# A nanobody against an Aliiroseovarius YopX domain protein

A leucine on a β-strand, with aspartates and glutamates spread around it, marked this site on the YopX protein domain-containing protein from Aliiroseovarius. The binder was a 119-residue nanobody, numbered sequentially like the target. Target and binder were modeled together, so every structure and binding outcome here is a prediction, not a measurement.

Target sequence: MQVSLSKIINSSTFECSLGSFSAQLIGAKSYNVGDFFELDTTEVFERDLNLFQSVDEPGIIWDGERNWLTGILENILDRDTAILRIHDSQLLFEYSGSLVGFKDLPVSLMAMRLQLFPIEY

Starting nanobody: QVQLVESGGGLVQPGGSLRLSCAASGSSLNIQRMGWYRQAPGEQRESVASMRRNGRTKYADSVKGRFTISRDNAKNTVALQMNSLKPEDTAVYYCHAIVSEGNRLESYWGQGTQVTVSS

Structure prediction before any mutation:
Amino acid sequence: MQVSLSKIINSSTFECSLGSFSAQLIGAKSYNVGDFFELDTTEVFERDLNLFQSVDEPGIIWDGERNWLTGILENILDRDTAILRIHDSQLLFEYSGSLVGFKDLPVSLMAMRLQLFPIEY
Amino acid sequence: QVQLVESGGGLVQPGGSLRLSCAASGSSLNIQRMGWYRQAPGEQRESVASMRRNGRTKYADSVKGRFTISRDNAKNTVALQMNSLKPEDTAVYYCHAIVSEGNRLESYWGQGTQVTVSS
């Protein structure tokens, strides 16, 4: 999921248009406000995915310990791989269980730490 | 536009090995996932192996321990080492990529390469 940094809070905490998040910066030596990165997550385990009846505020919330990514489960590529849509942005993620029957449902993913990668052109 | 080109398919005896290769090309390549699907006649296409940008791999249970997905030193190239091949591995193997294009993810497919395992 491509993001532009709107704020750098500290060495591991950032803001973008989708919200605040904690991430490890991978393979970049410097960064500034306005820089673009690919935001990614690790594998999501069954305990880290929540299904909701509705989504009040899609986006990313850093609660001081965990990242919560909330949106609509848009596509299921495999039983265990899908696309989460957060506003106009798409996140590819892998799930430890089965995603069969979860298409178009509102979900929240938990990740302890996200990953930021440089954009490769 | 992204183009995927597979190579390395062929005919092999049971217990043999093959190495498939897939190269992605295009004007802008922000690949999030690359991997391999296969389809045998009369069957649904199934995921075989994939690699995420962060190096995380996934394998179908039927190929674990026999197949290895790897990234070549050349950027945007993945390979599938297929060892201990069985007749049930006979299928058309398709390269697949998910590419980040601005806010969207786009899916791309290769033309497929035939793998035949028979005595």
């Amino acid at each position: 999921m491509q993001v532009s940094l709107s704020k750098i809070i500290n060495s591991s905490t950032f803001e973008c248009s989708l919200g605040s998040f904690s991430a490890q910066l991978i393979g970049a030596k410097s960064y500034n406000v306005g820089d673009f990165f690919e935001l990614d997550t690790t594998e999501v385990f069954e305990r880290d995915l929540n299904l909701f009846q509705s989504v009040d505020e899609p986006g990313i919330i850093w609660d001081g310990e965990r990242n919560w990514l909330t949106g609509i489960l848009e596509n299921i590529l495999d039983r265990d791989t899908a696309i989460l849509r957060i506003h106009d942005s798409q996140l590819l993620f892998e799930y430890s269980g089965s995603l069969v029957g979860f298409k178009d449902l509102p979900v929240s993913l938990m990740a302890m730490r996200l990953q930021l990668f440089p954009i490769e052109y | 536009q992204v183009q995927l080109v597979e190579s390395g398919g062929g005919l092999v005896q049971p217990g043999g090995s093959l190495r498939l290769s897939c190269a992605a090309s295009g004007s802008s390549l922000n690949i999030q996932r690359m991997g391999w699907y296969r389809q045998a006649p009369g069957e649904q296409r199934e995921s075989v192996a994939s690699m995420r940008r962060n190096g995380r791999t996934k394998y179908a249970d039927s190929v674990k321990g026999r197949f290895t997905i790897s990234r070549d030193n050349a950027k945007n190239t993945v390979a599938l080492q297929m060892n201990s091949l069985k007749p049930e591995d006979t299928a058309v193997y398709y390269c697949h990529a998910i590419v980040s294009e601005g806010n969207r993810l786009e899916s791309y497919w290769g033309q497929g390469t035939q793998v035949t395992v028979s005595s």

That leucine was target L92, and binder R33, R52, I98 and L105 all lay against it. Binder R33, R52, R56 and K58 formed salt bridges with target D78, D40, E94 and D80, respectively. Each variant was built on the best design so far, the incumbent, and compared with it.

## The strand face around target E38 and L92

The S28→N/Q32→L/E101→R variant looked like an improvement in predicted binding. Binder L32 leaned on target E38, as the glutamine had. N28 now grazed target E120 and Y121, and R101 grazed target Q2. Binder N30 gained a hydrogen bond to the target E120 backbone, while R52 traded its bond to the L92 backbone for a salt bridge with E94. Replacing a glutamate with arginine may have suited this acidic surface, but no swap was isolated. This became the incumbent.

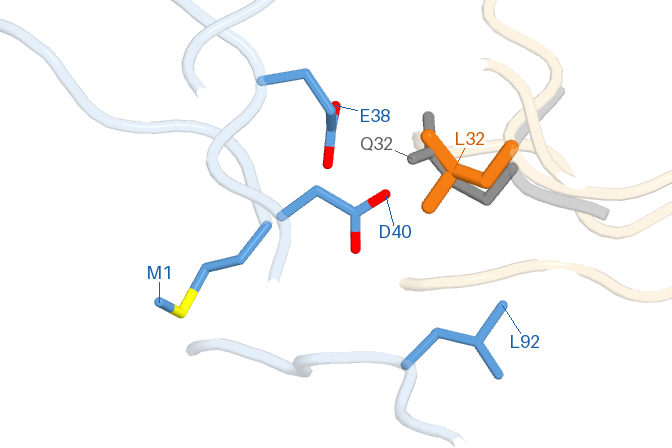
Binder Q32→L near target E38, D40 and L92, with the old side chain gray, the new one orange and target residues blue. In every panel, a dashed line is a polar contact in that particular model; the discussion ignores those that don't recur across predictions.

In the presence of R33→Y/S100→G/L105→F, predicted binding appeared sharply diminished. Tyrosine kept contact with target L92 but could not replace the salt bridge to D78, and glycine gave up the serine's hydrogen bonds to target Q2 and E38. F105 retained the leucine's contacts and added target L91, so the polar losses seemed the likelier cause.

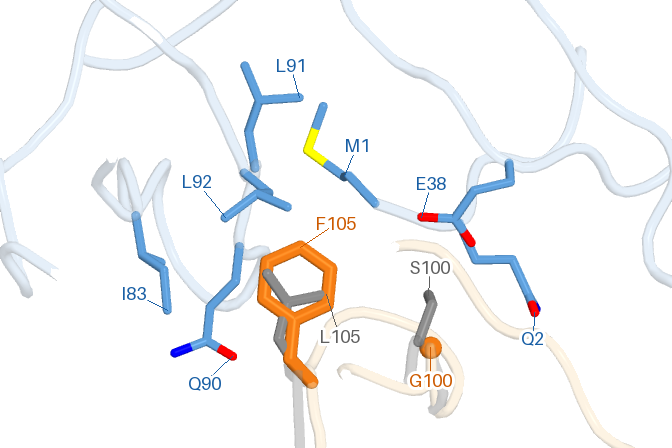
Binder L105→F and S100→G with target Q2, E38, I83, Q90, L91 and L92.

The computed effect of L32→I/R53→T/S100→D was strongly unfavorable. The nanobody settled differently, with I32 against target L92 instead of E38. Binder R53 had lain across target F117, bonded to the P118 backbone and paired with E120; threonine only brushed E38. D100 held no lasting contact, plausibly because an aspartate made a poor neighbor for target E38.

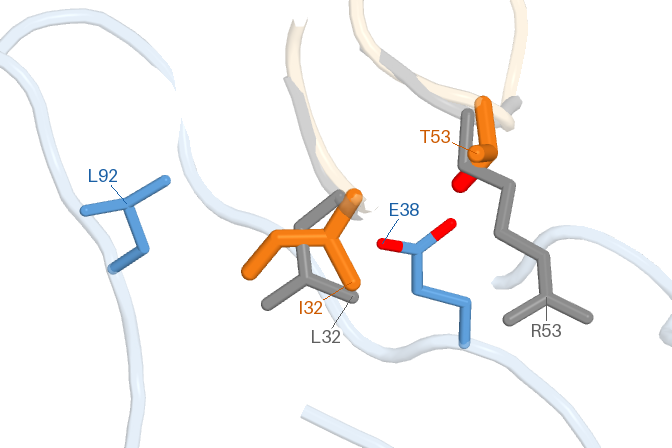
Binder R53→T and L32→I near target E38 and L92, with the old binder laid onto the new pose.

## CDR2 between target D80 and F117

Checked in silico, R53→L/K58→R/S100→T looked like a downgrade. L53 lost the arginine's hold on the target's C-terminal tail, and T100 only skimmed target Q2 and E38, where serine had made hydrogen bonds. Binder R58 kept the salt bridge to target D80, added one to E43 and touched E94. The incumbent stayed.

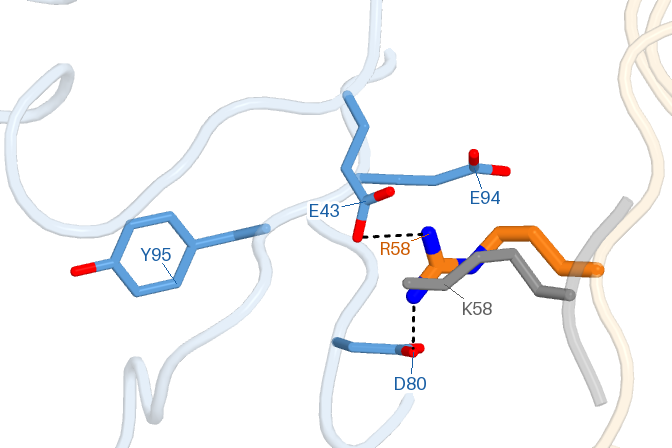
Binder K58→R among target E43, D80, E94 and Y95.

With K58→R alone in place, predicted binding was stronger than for the incumbent. Lysine had paired only with target D80. Arginine bridged D80 and E94, rested against V44 and donated a hydrogen bond to the target Y95 backbone. Its broad, flat guanidinium could apparently serve several acceptors at once, which suggested that the previous variant had suffered at positions 53 or 100. The swap was carried forward.

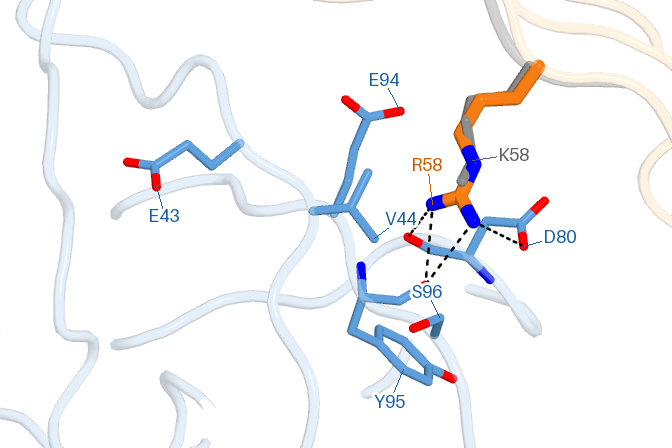
Binder K58→R with target V44, D80, E94 and Y95.

The N54→L/R56→M/G102→Q variant came out of the modeling as an improvement. L54 settled against target Q115 and F117, which asparagine had only skirted. M56 exchanged the salt bridge to target E94 for packing against T42 and E94, and the Q102 backbone bonded to target Q2. Binder L32 moved from target L92 to F117, and R52 reached the T41 backbone, although N103 lost its bonds to the target D88 and Q90 backbones. Better nonpolar cover around F117 was one plausible explanation. All three swaps entered the incumbent.

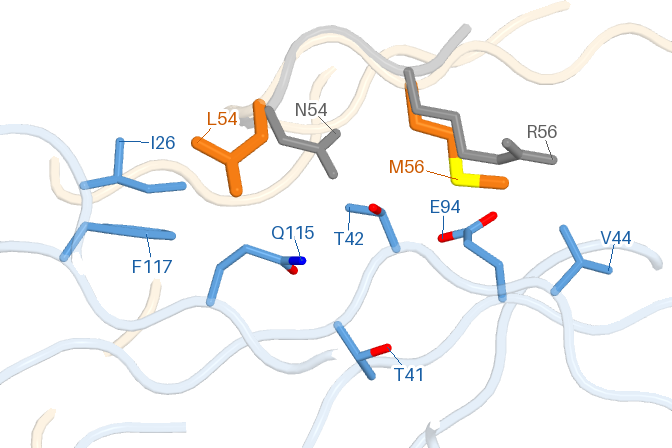
Binder R56→M and N54→L against target T42, E94, Q115 and F117.

## The center of the site and its rim

With R33→A/M56→R/Q102→G present, modeled binding appeared greatly diminished. Alanine lost the salt bridge to target D78 and the hydrogen bond to T81, and scarcely reached L92. R56 touched target T42 without recovering its old pairing with E94, while G102 kept the backbone bond to Q2. Since the latter swaps merely restored earlier residues, removing binder R33 was the main suspect.

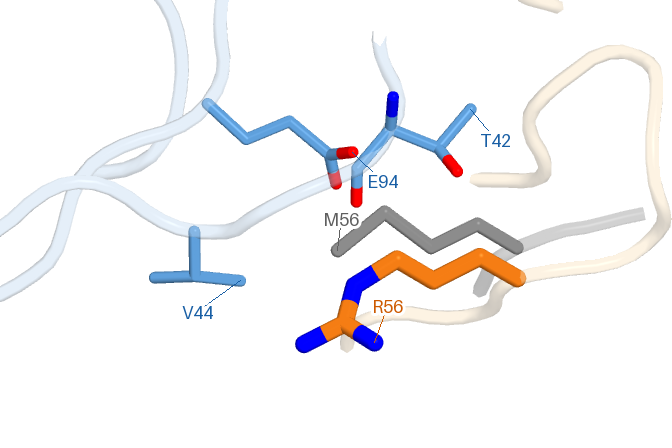
Binder M56→R beside target T42, V44 and E94.

The predicted effect of I98→Q/S100→L/N103→H was heavily unfavorable. The complex could not be modeled reliably, so the new contacts were unknown. In the incumbent, binder I98 covered target L92, S100 bonded to E38, and N103 was peripheral. Putting a polar group by the leucine and a greasy one by the glutamate may have mismatched both.

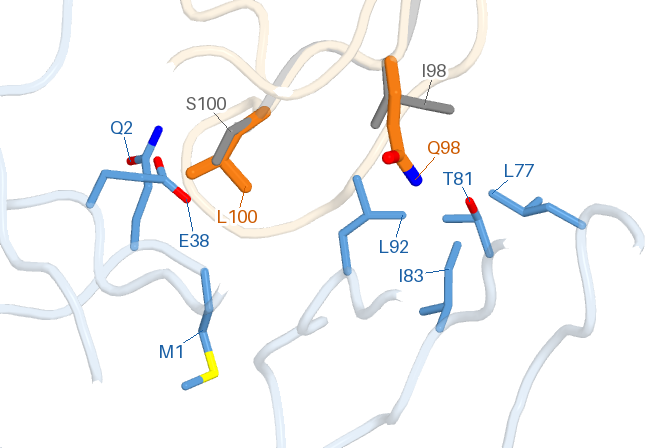
Binder S100→L and I98→Q near target Q2, E38, I83 and L92, with the variant laid onto the earlier design's pose.

## The target's tail and the D80–E94 patch

A computational check of R53→K pointed to a downgrade. Lysine still lay against target F117, but lost the hydrogen bond to the P118 backbone and the salt bridge to E120. Binder N30 and L32 also let go of target E120 and F117. Positive charge alone was evidently insufficient; arginine's reach and extra donors probably mattered.

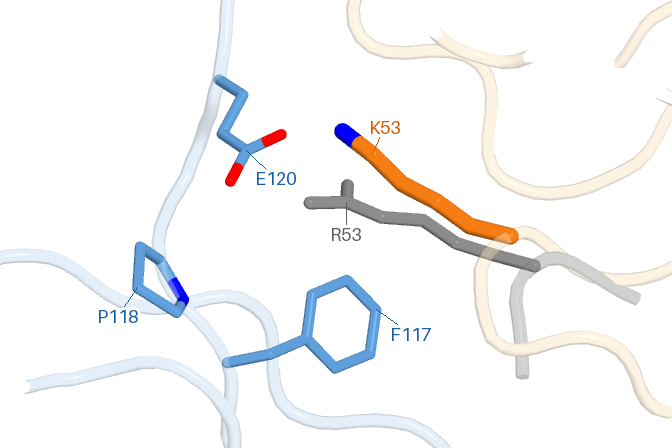
Binder R53→K by target F117, P118 and E120.

With R58→V in place, expected binding was far weaker than for the incumbent. Valine merely touched target D80, where arginine had paired with D80 and E94 and bonded to the D80 and Y95 backbones. Binder N30, L32 and R53 lost contacts along the target's tail too, suggesting that this position helped seat the whole nanobody.

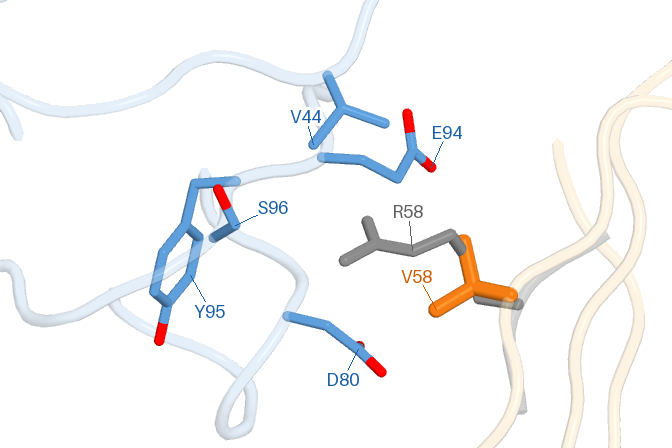
Binder R58→V with target V44, D80, E94 and Y95.

Frankly, R33→N/L54→I/N103→H looked like a long step backward in the model. I54 kept the leucine's contacts and added target T42, and H103 bonded to the target D88 backbone. However, the short, neutral N33 lost target D78 and T81 and hardly met L92, while binder R53 lost its salt bridge to E120. Suspicion again fell on position 33.

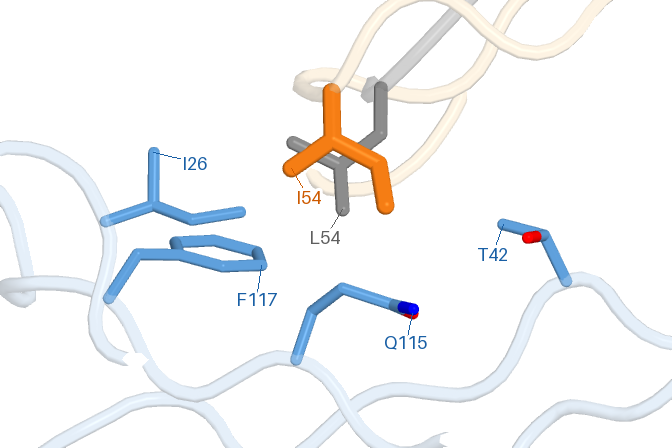
Binder L54→I against target T42, Q115 and F117.

Under M56→S/R58→Y/R104→M, predicted binding appeared much reduced. Serine gave up the methionine's contact with target T42 and E94, and tyrosine only grazed R79 and D80 in place of the arginine's polar network. Position 104 stayed at the fringe of target Q90. Binder N103 regained its bonds to the target D88 and Q90 backbones, apparently too little to compensate.

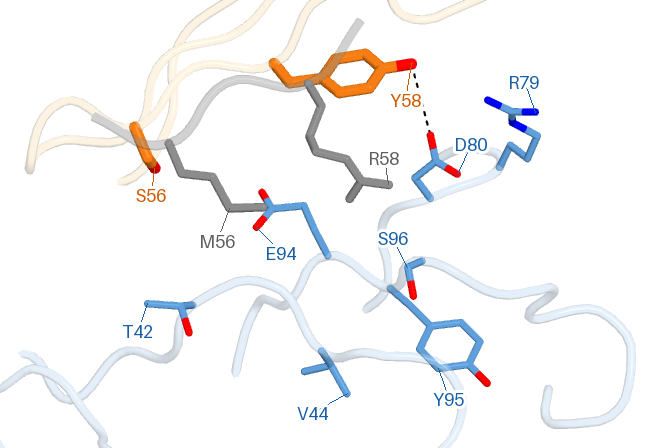
Binder R58→Y and M56→S near target T42, R79, D80 and E94.

The modeled effect of R58→K was strongly unfavorable. Lysine formed salt bridges with both target D80 and E94, but lacked the packing against V44 and the bonds to the D80 and Y95 backbones. This single swap implied that arginine's shape and backbone bonding mattered beyond its charge, though the contacts did not fully explain so large a drop.

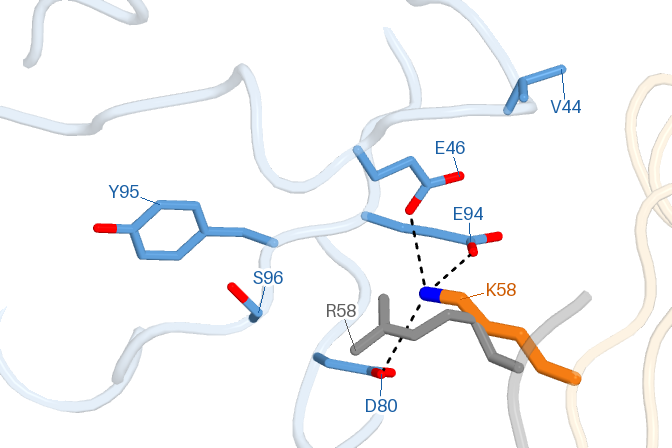
Binder R58→K among target V44, D80, E94 and Y95.

Tested in silico, N28→L/N30→T/R58→W looked like a major downgrade. L28 made fuller contact with target Y121, but T30 only leaned on E38, losing the asparagine's hydrogen bonds to E38 and the E120 backbone. Tryptophan lay against target R79 and D80 and bonded to D80, yet missed E94 and Y95. Bulk seemed a poor substitute for the guanidinium.

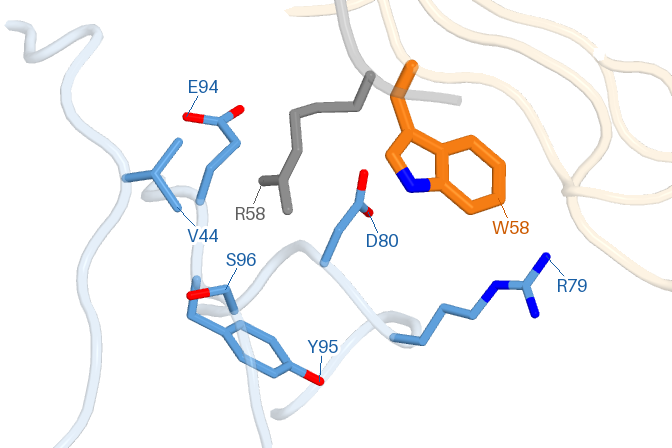
Binder R58→W with target R79, D80, E94 and Y95.

With L32→S/R58→H/N103→E, computed binding fell far below the incumbent's. Serine lost the leucine's contact with target E38 and F117. Histidine touched target F45 and bonded to D80, but formed no salt bridge. E103 brought a negative charge close to target D88, where repulsion was likely. Any of these could have contributed.

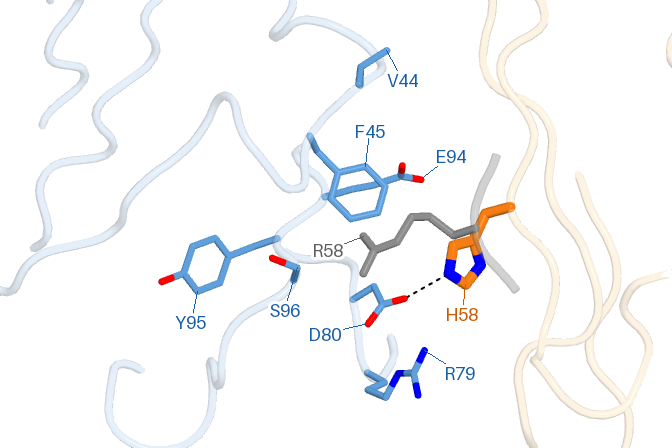
Binder R58→H near target F45, D80, E94 and Y95.

## Around target D40 and L92

The R52→Y/I98→P/R104→Y variant was predicted to be a big step backward. No dependable binding arrangement emerged. Binder R52 had linked target D40 and E94 while covering L92, and tyrosine had no charge to offer those acids. Proline may also have distorted the base of CDR3, where I98 had met target L92. R104 had made little contact to lose.

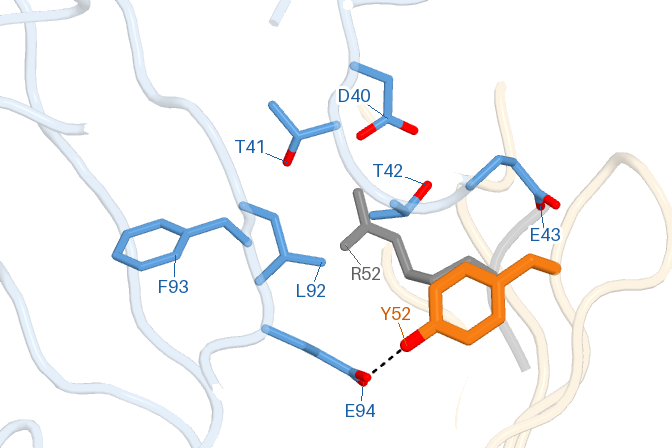
Binder R52→Y with target D40, T41, L92 and E94.

In the presence of L32→Y/R33→A/L54→N, modeled binding appeared severely diminished. Y32 reached target L92, and both it and N54 bonded to D40. But the nanobody shifted, A33 lost all the arginine's contacts, and binder N30 came away from target E38, I119 and E120. The new hydrogen bonds seemed a poor trade for those anchors.

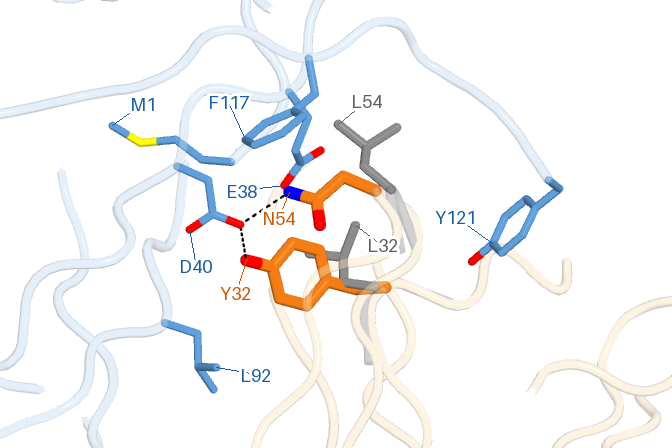
Binder L32→Y and L54→N near target E38, D40, L92 and F117, with the old binder laid onto the new pose.

The expected effect of N30→F/L32→F/L105→S was very unfavorable. F30 lay against target E38 and F117 without the asparagine's hydrogen bonds, and F32 spread across D40 and L92 through E94. S105 kept the backbone bond to target Q90 and still touched I83 and L92, with less nonpolar surface. The nanobody moved, and binder Y37 and S47 lost their packing against target D78, perhaps because the rings displaced it.

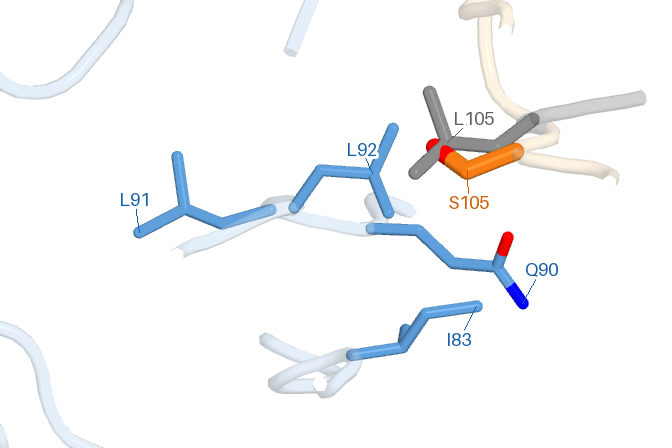
Binder L105→S beside target I83, Q90, L91 and L92.

## What this target wants from a binder

The best design carried S28→N/Q32→L/N54→L/R56→M/K58→R/E101→R/G102→Q. Its interface was modeled with confidence, and its predicted binding was far better than the starting nanobody's.

Final nanobody: QVQLVESGGGLVQPGGSLRLSCAASGSNLNILRMGWYRQAPGEQRESVASMRRLGMTRYADSVKGRFTISRDNAKNTVALQMNSLKPEDTAVYYCHAIVSRQNRLESYWGQGTQVTVSS

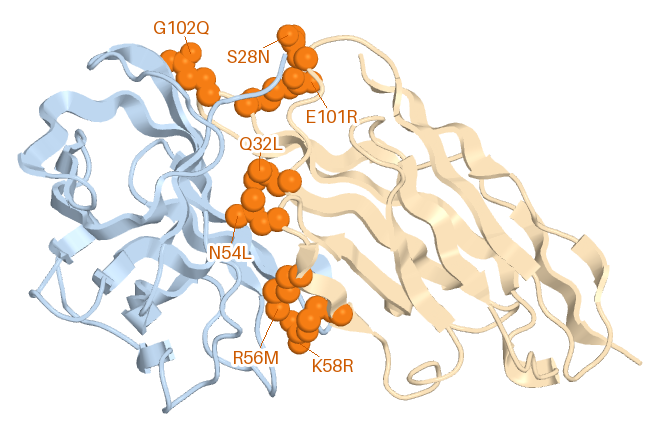
The final complex, with the target pale blue, the binder pale orange and side chains that differ from the start as orange spheres.

The predictions favored arginines that combined salt bridges with hydrogen bonds and packing. Single swaps supported binder R58, between target D80, E94 and the Y95 backbone, and R53, along target F117, P118 and E120. Lysine fell short at both. Binder R33, facing target D78 and T81, and R52, spanning D40 and E94, also looked important, though they were only changed alongside other residues.

With similar caution, the models favored aliphatic side chains at binder 98 and 105 over target L92, leucines at 32 and 54 around F117, and methionine at 56 by T42. Small hydrogen-bonding residues, binder N30 and S100, suited target E38. In the framework, Y37 and S47 met target D78, and D61 paired with R79.

The predictions argued against replacing those arginines, and more tentatively against aromatic rings at binder 30 or 32, glutamine or proline at 98, and acidic side chains near target E38 or D88.